# Redesigning a minibinder for a bacterial flavin reductase

Target, bacterial flavin reductase: MEQAWQDVFDRFMYGIYLITLATAQGYNGMIASWVTQCSHEPPRVALAIRKNRLSHQQILETKTFCINVLSSEKAKTIGDFKIADWKTKFDAASYTLSPGGLPVLDDCIGYLDCLLESAIDAGDHTLFIGTIISGGLKNPDKSRTLSTLDYGGVYRGVK

Starting binder: GKEERIAAIKAMIKETSEFVIATRKAKRKVMENDPGNTEKIALLSEQLFAGLEILAELNRLLWKVEAE

In silico complex, binder last:
């Protein structure tokens, strides 16, 4: 039964985003695909993060996060943010700071700074609701965003 | 006019962003150099959050004015 449900979930399509954070110990970034707009007024996003991720605790502590929309041409970015030593993730990255002081990759399509509005227990994930406080396009000439379609429609996630 | 209002709001956003970034840097320095100073860390955290909320209000105002 669980495999049959997974077979259905494998048909879901997601964008693939970089979530960036600013902590007292440095910047962090985590690849996430369980991201959606969830309100127009106020402007809000929903982001589901597994409870065992360092970024989960960092979002709770710092109450901010920035969503970077990645170009389909930048799939390599996924590997750059899966390394174990999180404090070195931005050592080789080319980025600027958003108005909220969070990393925005220089080659991302656009970004959204968010304040944490609420954190809902969804089980092994927390559903974070964030209110958008700033954002915009950086590279509007990019034609396509990175998504699960770039992986044949099935992308089982990044830890 | 509309253009002057937009420019003024954008200038305030820039100043508020600079405050937010500086406050994050100051908080990081206190946490690195004097982590037991919980009173100063709490004050900087309050200032950071206030700056972020002002930034949110200014961006909301900008979006409203741009839509007029």
């Amino acid at each position: 039964m669980e495999q049959a449900w997974q077979d259905v979930f494998d048909r879901f399509m997601y964008g693939i985003y970089l979530i960036t954070l600013a902590t007292a110990q440095g910047y962090n970034g985590m690849i996430a695909s369980w991201v959606t707009q969830c309100s127009h007024e106020p402007p809000r996003v929903a982001l589901a993060i597994r409870k065992n991720r360092l970024s989960h605790q960092q979002i709770l502590e710092t109450k901010t996060f920035c969503i970077n929309v990645l170009s389909s041409e930048k799939a390599k970015t996924i590997g750059d943010f899966k390394i174990a030593d999180w404090k070195t993730k931005f050592d080789a990255a080319s980025y600027t700071l958003s108005p909220g002081g969070l990393p925005v990759l220089d080659d991302c399509i656009g970004y959204l700074d968010c304040l944490l509005e609420s954190a809902i227990d969804a089980g092994d994930h927390t559903l974070f609701i964030g209110t958008i406080i700033s954002g915009g396009l950086k590279n509007p000439d990019k034609s396509r965003t990175l998504s699960t379609l770039d992986y044949g429609g099935v992308y089982r996630g990044v830890k | 006019g509309k253009e002057e209002r937009i420019a003024a709001i954008k200038a305030m956003i820039k100043e508020t962003s600079e405050f937010v970034i500086a406050t994050r840097k100051a908080k990081r320095k206190v946490m690195e150099n004097d982590p037991g100073n919980t009173e100063k860390i709490a004050l900087l955290s309050e200032q950071l959050f206030a700056g972020l909320e002002i930034l949110a209000e200014l961006n909301r105002l900008l979006w409203k004015v741009e839509a007029e």

All structures and binding outcomes here are computed predictions, not measurements.

## 1. Positions 20 and 21

The binder gets proline in place of Val20, which touches target Gly100, and valine in place of Ile21, which touches target Leu97 and Gly101. Predicted affinity drops sharply relative to the starting design, which remains the parent. No reliable binding mode emerges. Proline lacks a backbone NH and may distort the first helix, though shortening residue 21 could also matter.

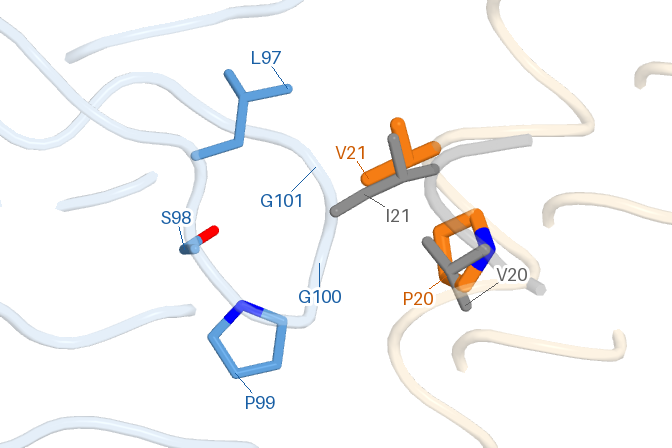
Pro20 and Val21 by target residues Leu97 to Gly101, with old side chains gray, new ones orange and the target blue. In every panel, a dashed line is a polar contact in that particular model; the text counts only contacts that most of the models share.

## 2. Positions 28 and 55

Here the binder has glutamate in place of Arg28, which grazes target Ala24, Gly26 and Tyr27, and methionine in place of Leu55, which rests on target Pro99. The variant is expected to fall far short of the parent. The new residues touch Ala24 and Pro99, respectively, but binder Arg24 loses its hydrogen bond to target Thr64 and its contact with Gly101, a plausible cost.

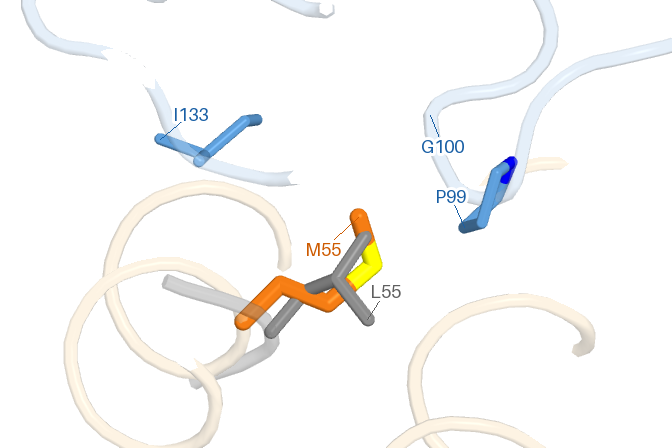
Met55 near target Pro99, Gly100 and Ile133.

## 3. Positions 27 and 59

The binder takes histidine in place of Lys27, which has no lasting contact, and threonine in place of Asn59, which touches target Ile133 and Ser134 and hydrogen-bonds to the Ile133 backbone. Affinity probably rises, and this variant becomes the parent. His27 meets target Ala24, while Thr59 lets go of Ser134 but keeps both Ile133 interactions. Binder Phe49 and Trp63 also gain target Thr62 and Ile132, respectively, so broader packing may explain the improvement.

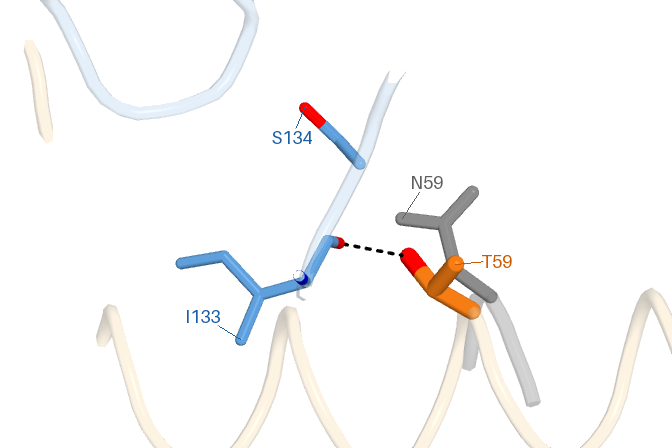
Thr59 beside target Ile133 and Ser134.

## 4. Positions 18, 49, 56 and 59

This variant puts aspartate in place of Glu18, methionine in place of Phe49, valine in place of Ala56 and serine in place of Thr59. In the parent, Glu18 has no stable partner, Phe49 touches target Thr62 and Lys63, and the other two touch target Ile133. Predicted affinity is compromised. Met49 and Val56 reach target Leu115, but Met49 loses Thr62, and Ser59 retains only its hydrogen bond. Binder Trp63 also leaves target Pro43 and Ile132, suggesting a looser end to the second helix.

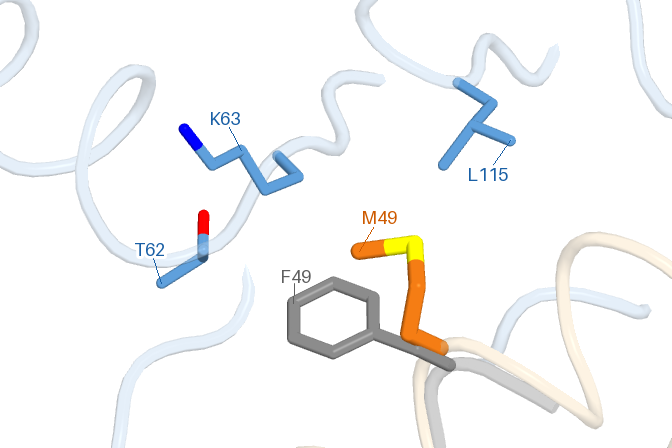
Met49 with target Thr62, Lys63 and Leu115.

## 5. Positions 24 and 52

The binder carries leucine in place of Arg24 and isoleucine in place of Leu52. Arg24 lies against target Ala22 and Gly101 and hydrogen-bonds to Thr64 and the Gly100 backbone; Leu52 touches Thr64. There is reason to expect much weaker binding. The variant finds no dependable placement, probably because leucine cannot supply arginine's hydrogen bonds.

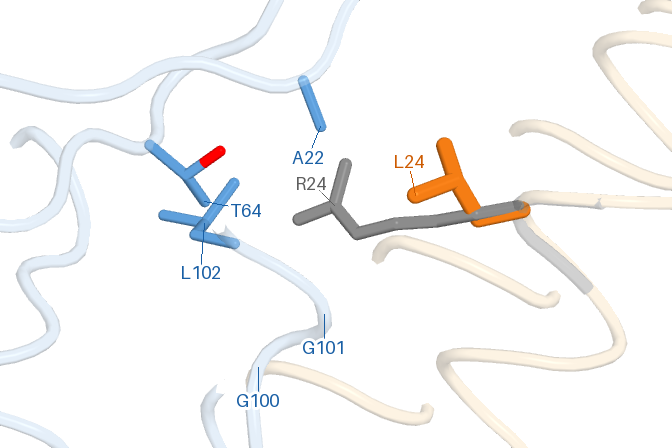
Leu24 overlaid on the parent's pose, near target Ala22, Thr64, Gly100 and Gly101.

## 6. Positions 21 and 56

Next come tyrosine in place of binder Ile21, which contacts target Leu97 and Gly101, and leucine in place of binder Ala56, which contacts target Ile133. Predicted affinity is greatly reduced, and the complex cannot be modelled with confidence. Both mutations add bulk where the chains already meet, so either may cause crowding.

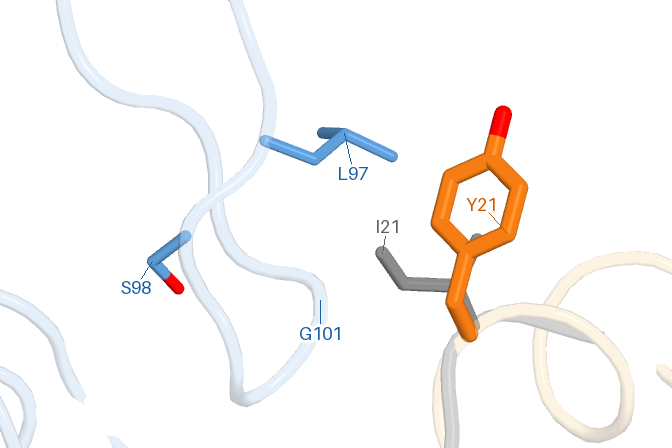
Tyr21 near target Leu97, Ser98 and Gly101.

## 7. Positions 28, 30, 31 and 63

The binder receives methionine in place of Arg28, threonine in place of Val30, phenylalanine in place of Met31 and arginine in place of Trp63. In the parent, Arg28 touches target Tyr27 and hydrogen-bonds to the Thr23 backbone, while Val30 has no regular contact. Met31 touches target Ala24, and Trp63 touches target Pro43 and Ile132.

Predicted affinity increases, making this the new parent. Met28 lies along target Ala22, Thr23, Ala24, Gly26 and Tyr27, and Phe31 covers Ala24 and Gln25. Arg63 keeps Pro43 and forms a salt bridge with target Glu41; Thr30 stays unengaged. Wider coverage and charge pairing may both help, despite binder Ile21 losing target Gly101.

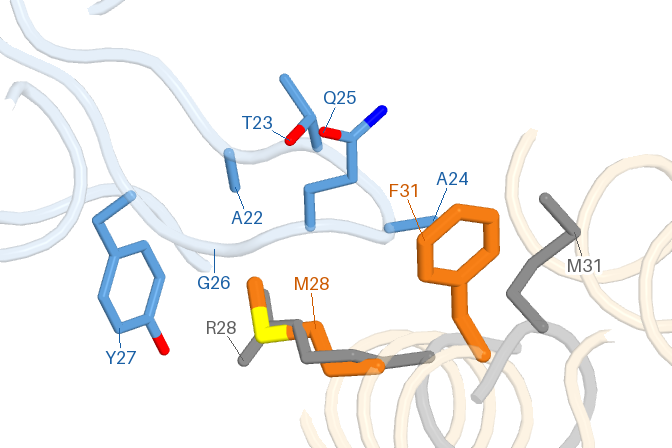
Met28 and Phe31 along target residues Ala22 to Tyr27.

## 8. Positions 31, 52, 53 and 59

The binder mutations are tyrosine in place of Phe31, tyrosine in place of Leu52, methionine in place of Glu53 and aspartate in place of Thr59. Phe31 covers target Ala24 and Gln25, Leu52 touches target Thr64, Glu53 has no consistent partner, and Thr59 bonds to target Ile133.

The variant is expected to bind less well than the parent. Tyr31 preserves its contacts, Tyr52 adds a hydrogen bond to the target's Gly100 backbone, and Met53 brushes target Leu115. However, Asp59 loses the Ile133 hydrogen bond, perhaps because a carboxylate cannot donate one, and binder Leu55 leaves target Pro99.

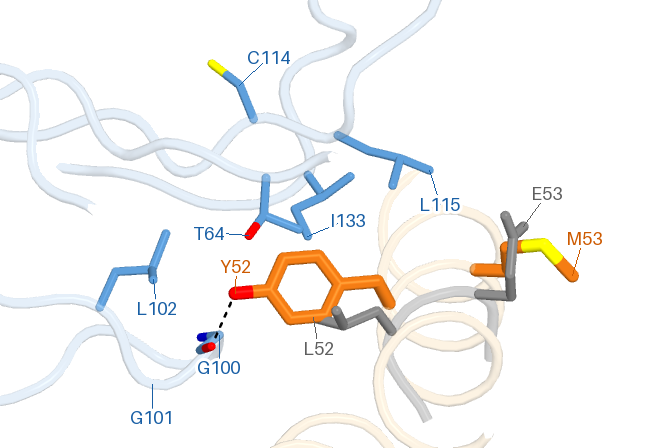
Tyr52 and Met53 near target Thr64, Gly100 and Leu115.

## 9. Positions 49 and 52

The binder now has methionine in place of Phe49, which touches target Lys63, and isoleucine in place of Leu52, which touches target Thr64. Affinity probably climbs above the parent's, and both mutations are carried forward. Met49 holds Lys63, while Ile52 spans target Thr64, Gly100 and Leu115, suggesting that its branching fits this patch better. Both appeared earlier in variants predicted to be weaker, so a mutation should not be judged by its companions.

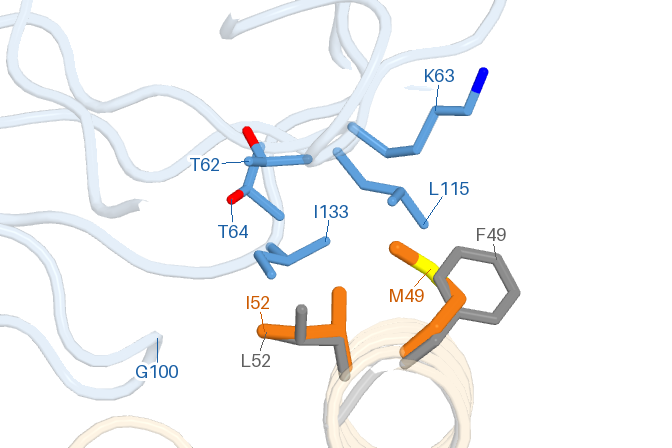
Ile52 and Met49 with target Lys63, Thr64, Gly100 and Leu115.

## 10. Positions 27 and 49

This variant has tyrosine in place of binder His27, which meets target Ala24, and isoleucine in place of binder Met49, which meets target Lys63. Predicted affinity is severely compromised. Tyr27 still touches Ala24, but Ile49 makes no sustained contact, and binder Leu55 loses target Pro99. Isoleucine may lack the reach of methionine or phenylalanine.

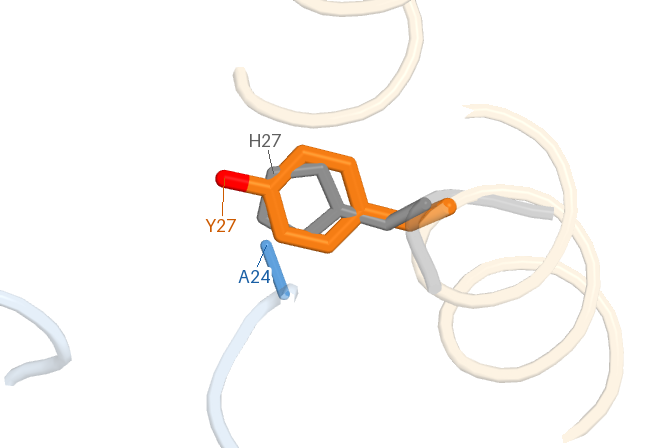
Tyr27 of the binder beside target Ala24.

## 11. Positions 20 and 63

The binder takes lysine in place of Val20, which sits on target Gly100, and tyrosine in place of Arg63, which pairs with target Glu41 and touches Pro43. There is reason to expect far weaker binding, and no trustworthy pose appears. Tyrosine cannot form the salt bridge, but the earlier tryptophan managed without one, which casts more suspicion on lysine.

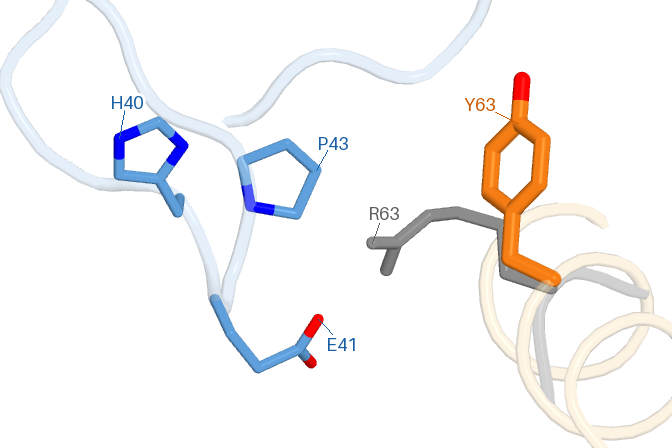
Tyr63 overlaid on the parent's pose, near target His40, Glu41 and Pro43.

## 12. Positions 20 and 31

Lysine in place of binder Val20, the contact for target Gly100, now accompanies methionine in place of binder Phe31, which covers target Ala24 and Gln25. Predicted affinity is sharply reduced, again without a credible pose. Earlier designs accommodate Met31, so the likelier problem is a long, charged side chain against the Gly100 loop.

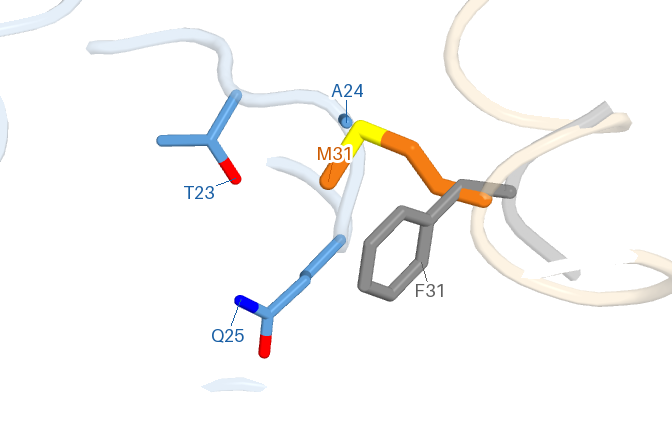
Met31 overlaid on the parent's pose, by target Thr23, Ala24 and Gln25.

## 13. Positions 17 and 31

The binder gets histidine in place of Ser17, which touches target Pro99 and hydrogen-bonds to its backbone, and serine in place of Phe31, which lies on target Ala24 and Gln25. Predicted affinity decreases steeply. His17 keeps the Pro99 interactions and adds a hydrogen bond to the target's Ser98 backbone, while Ser31 reaches only Ala24. Lost nonpolar coverage may contribute, but the contacts hardly explain so large a drop.

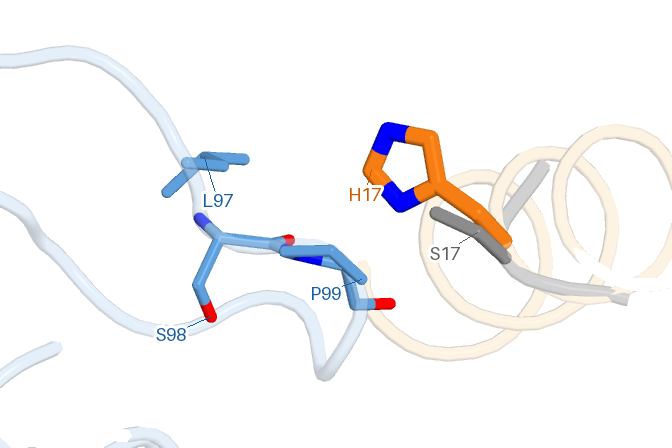
His17 beside target Leu97, Ser98 and Pro99.

## 14. Positions 24 and 52

Here the binder has tyrosine in place of Arg24, which hydrogen-bonds to target Thr64 and Gly100, and valine in place of Ile52, which touches both and Leu115. The variant is expected to trail the parent by a wide margin, and its placement is uncertain. A rigid ring probably cannot reproduce arginine's bonds, and valine may underfill the shared patch.

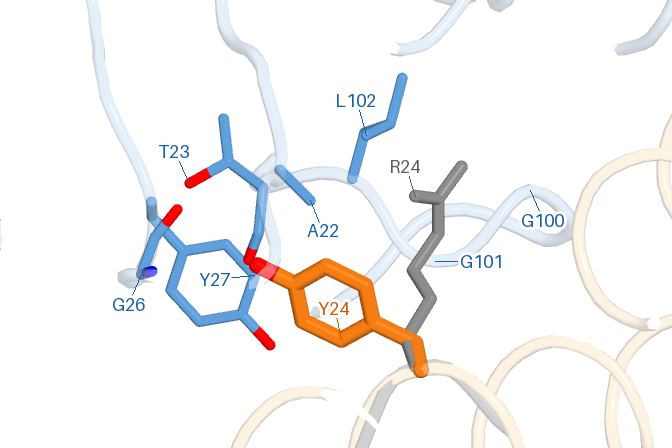
Tyr24 overlaid on the parent's pose, near target Ala22, Gly100 and Gly101.

## 15. Positions 55 and 56

The binder carries tyrosine in place of Leu55, which rests on target Pro99, and valine in place of Ala56, which rests on target Ile133. Affinity probably sinks below the parent's. Both contacts survive and Tyr55 adds target Ser134, yet binder Ile21 loses target Leu97, Ile52 loses target Gly100, and Thr59 loses its hydrogen bond. The extra bulk may shift the binder.

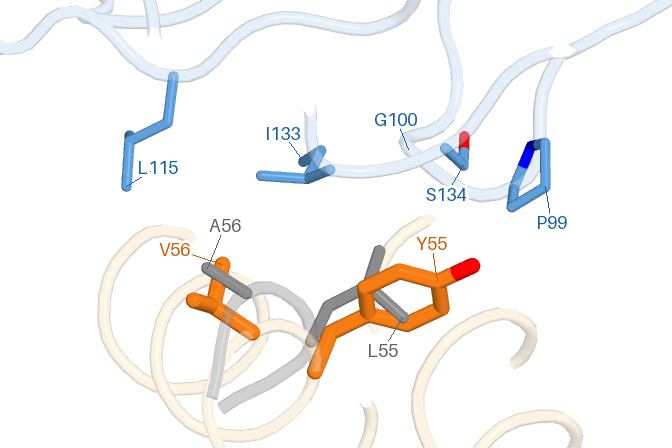
Tyr55 and Val56 by target Pro99, Ile133 and Ser134.

## 16. Positions 24 and 28

Tyrosine in place of binder Arg24, the partner of target Thr64 and Gly100, returns with lysine in place of binder Met28, which lines the target's Ala22 to Tyr27 stretch. Predicted affinity is badly compromised, with no convincing pose. Every replacement of Arg24 has ended this way, implicating its hydrogen bonds, although none was tested alone.

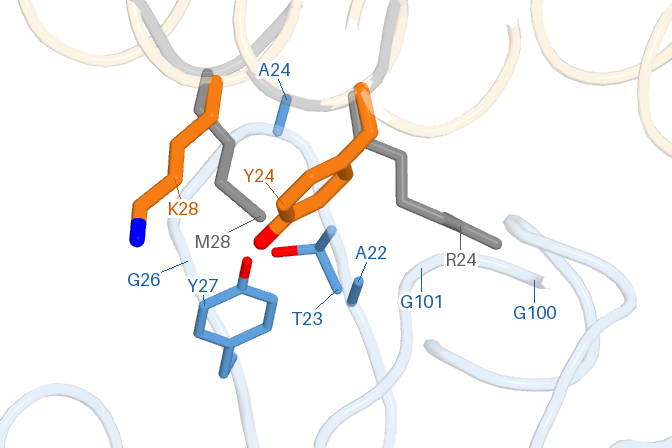
Tyr24 and Lys28 overlaid on the parent's pose, near target Ala22, Tyr27 and Gly100.

## 17. Positions 20 and 21

The binder receives lysine in place of Val20, which touches target Gly100, and phenylalanine in place of Ile21, which touches target Leu97. There is reason to expect much weaker binding. As with every mutation at these positions, no secure arrangement emerges, suggesting a snug fit that tolerates little change.

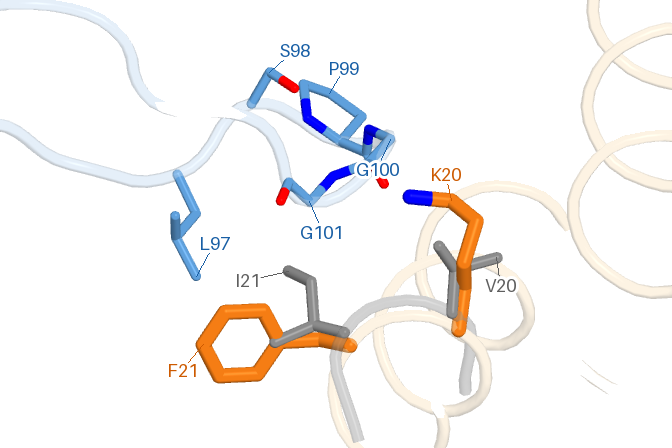
Phe21 and Lys20 overlaid on the parent's pose, beside target residues Leu97 to Gly101.

## What the target wants from a binder

The best design is variant 9, which accumulates the mutations of variants 3, 7 and 9. It is predicted to bind far better than the starting design, through a confidently modelled interface.

Final binder: GKEERIAAIKAMIKETSEFVIATRKAHMKTFENDPGNTEKIALLSEQLMAGIEILAELTRLLRKVEAE

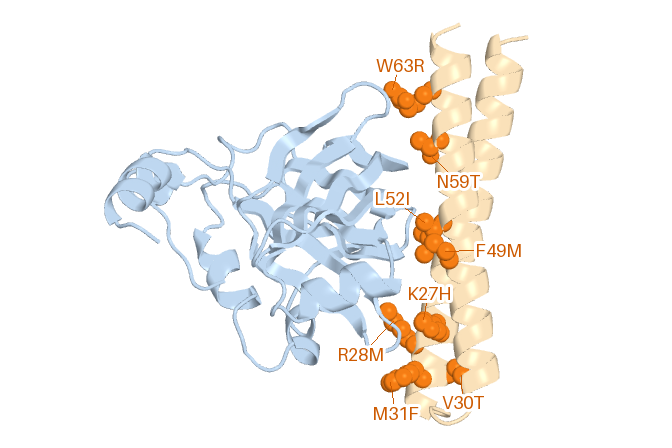
The final complex, with the target pale blue, the binder pale orange and side chains that differ from the start as orange spheres.

The predictions favor keeping the binder's grip on target Leu97 to Gly101: aliphatic Val20, Ile21 and Leu55, Ser17 bonding to the Pro99 backbone, and Arg24 linking Gly100 with Thr64. Along target Ala22 to Tyr27, they favor His27 with broad nonpolar coverage from Met28 and Phe31.

On the binder's second helix, they favor flexible Met49 against target Lys63 and branched Ile52 between target Thr64, Gly100 and Leu115. Target Ile133 appears to suit a small Ala56 and a residue such as Thr59 that both packs and hydrogen-bonds, while positively charged Arg63 complements target Glu41.

They disfavor proline or lysine at binder position 20, aromatic rings at 21, replacing Arg24, acidic residues at 28 or 59, small residues at 31, isoleucine at 49 and added bulk at 55 or 56. Because mutations always came in groups, each of these preferences is an inference.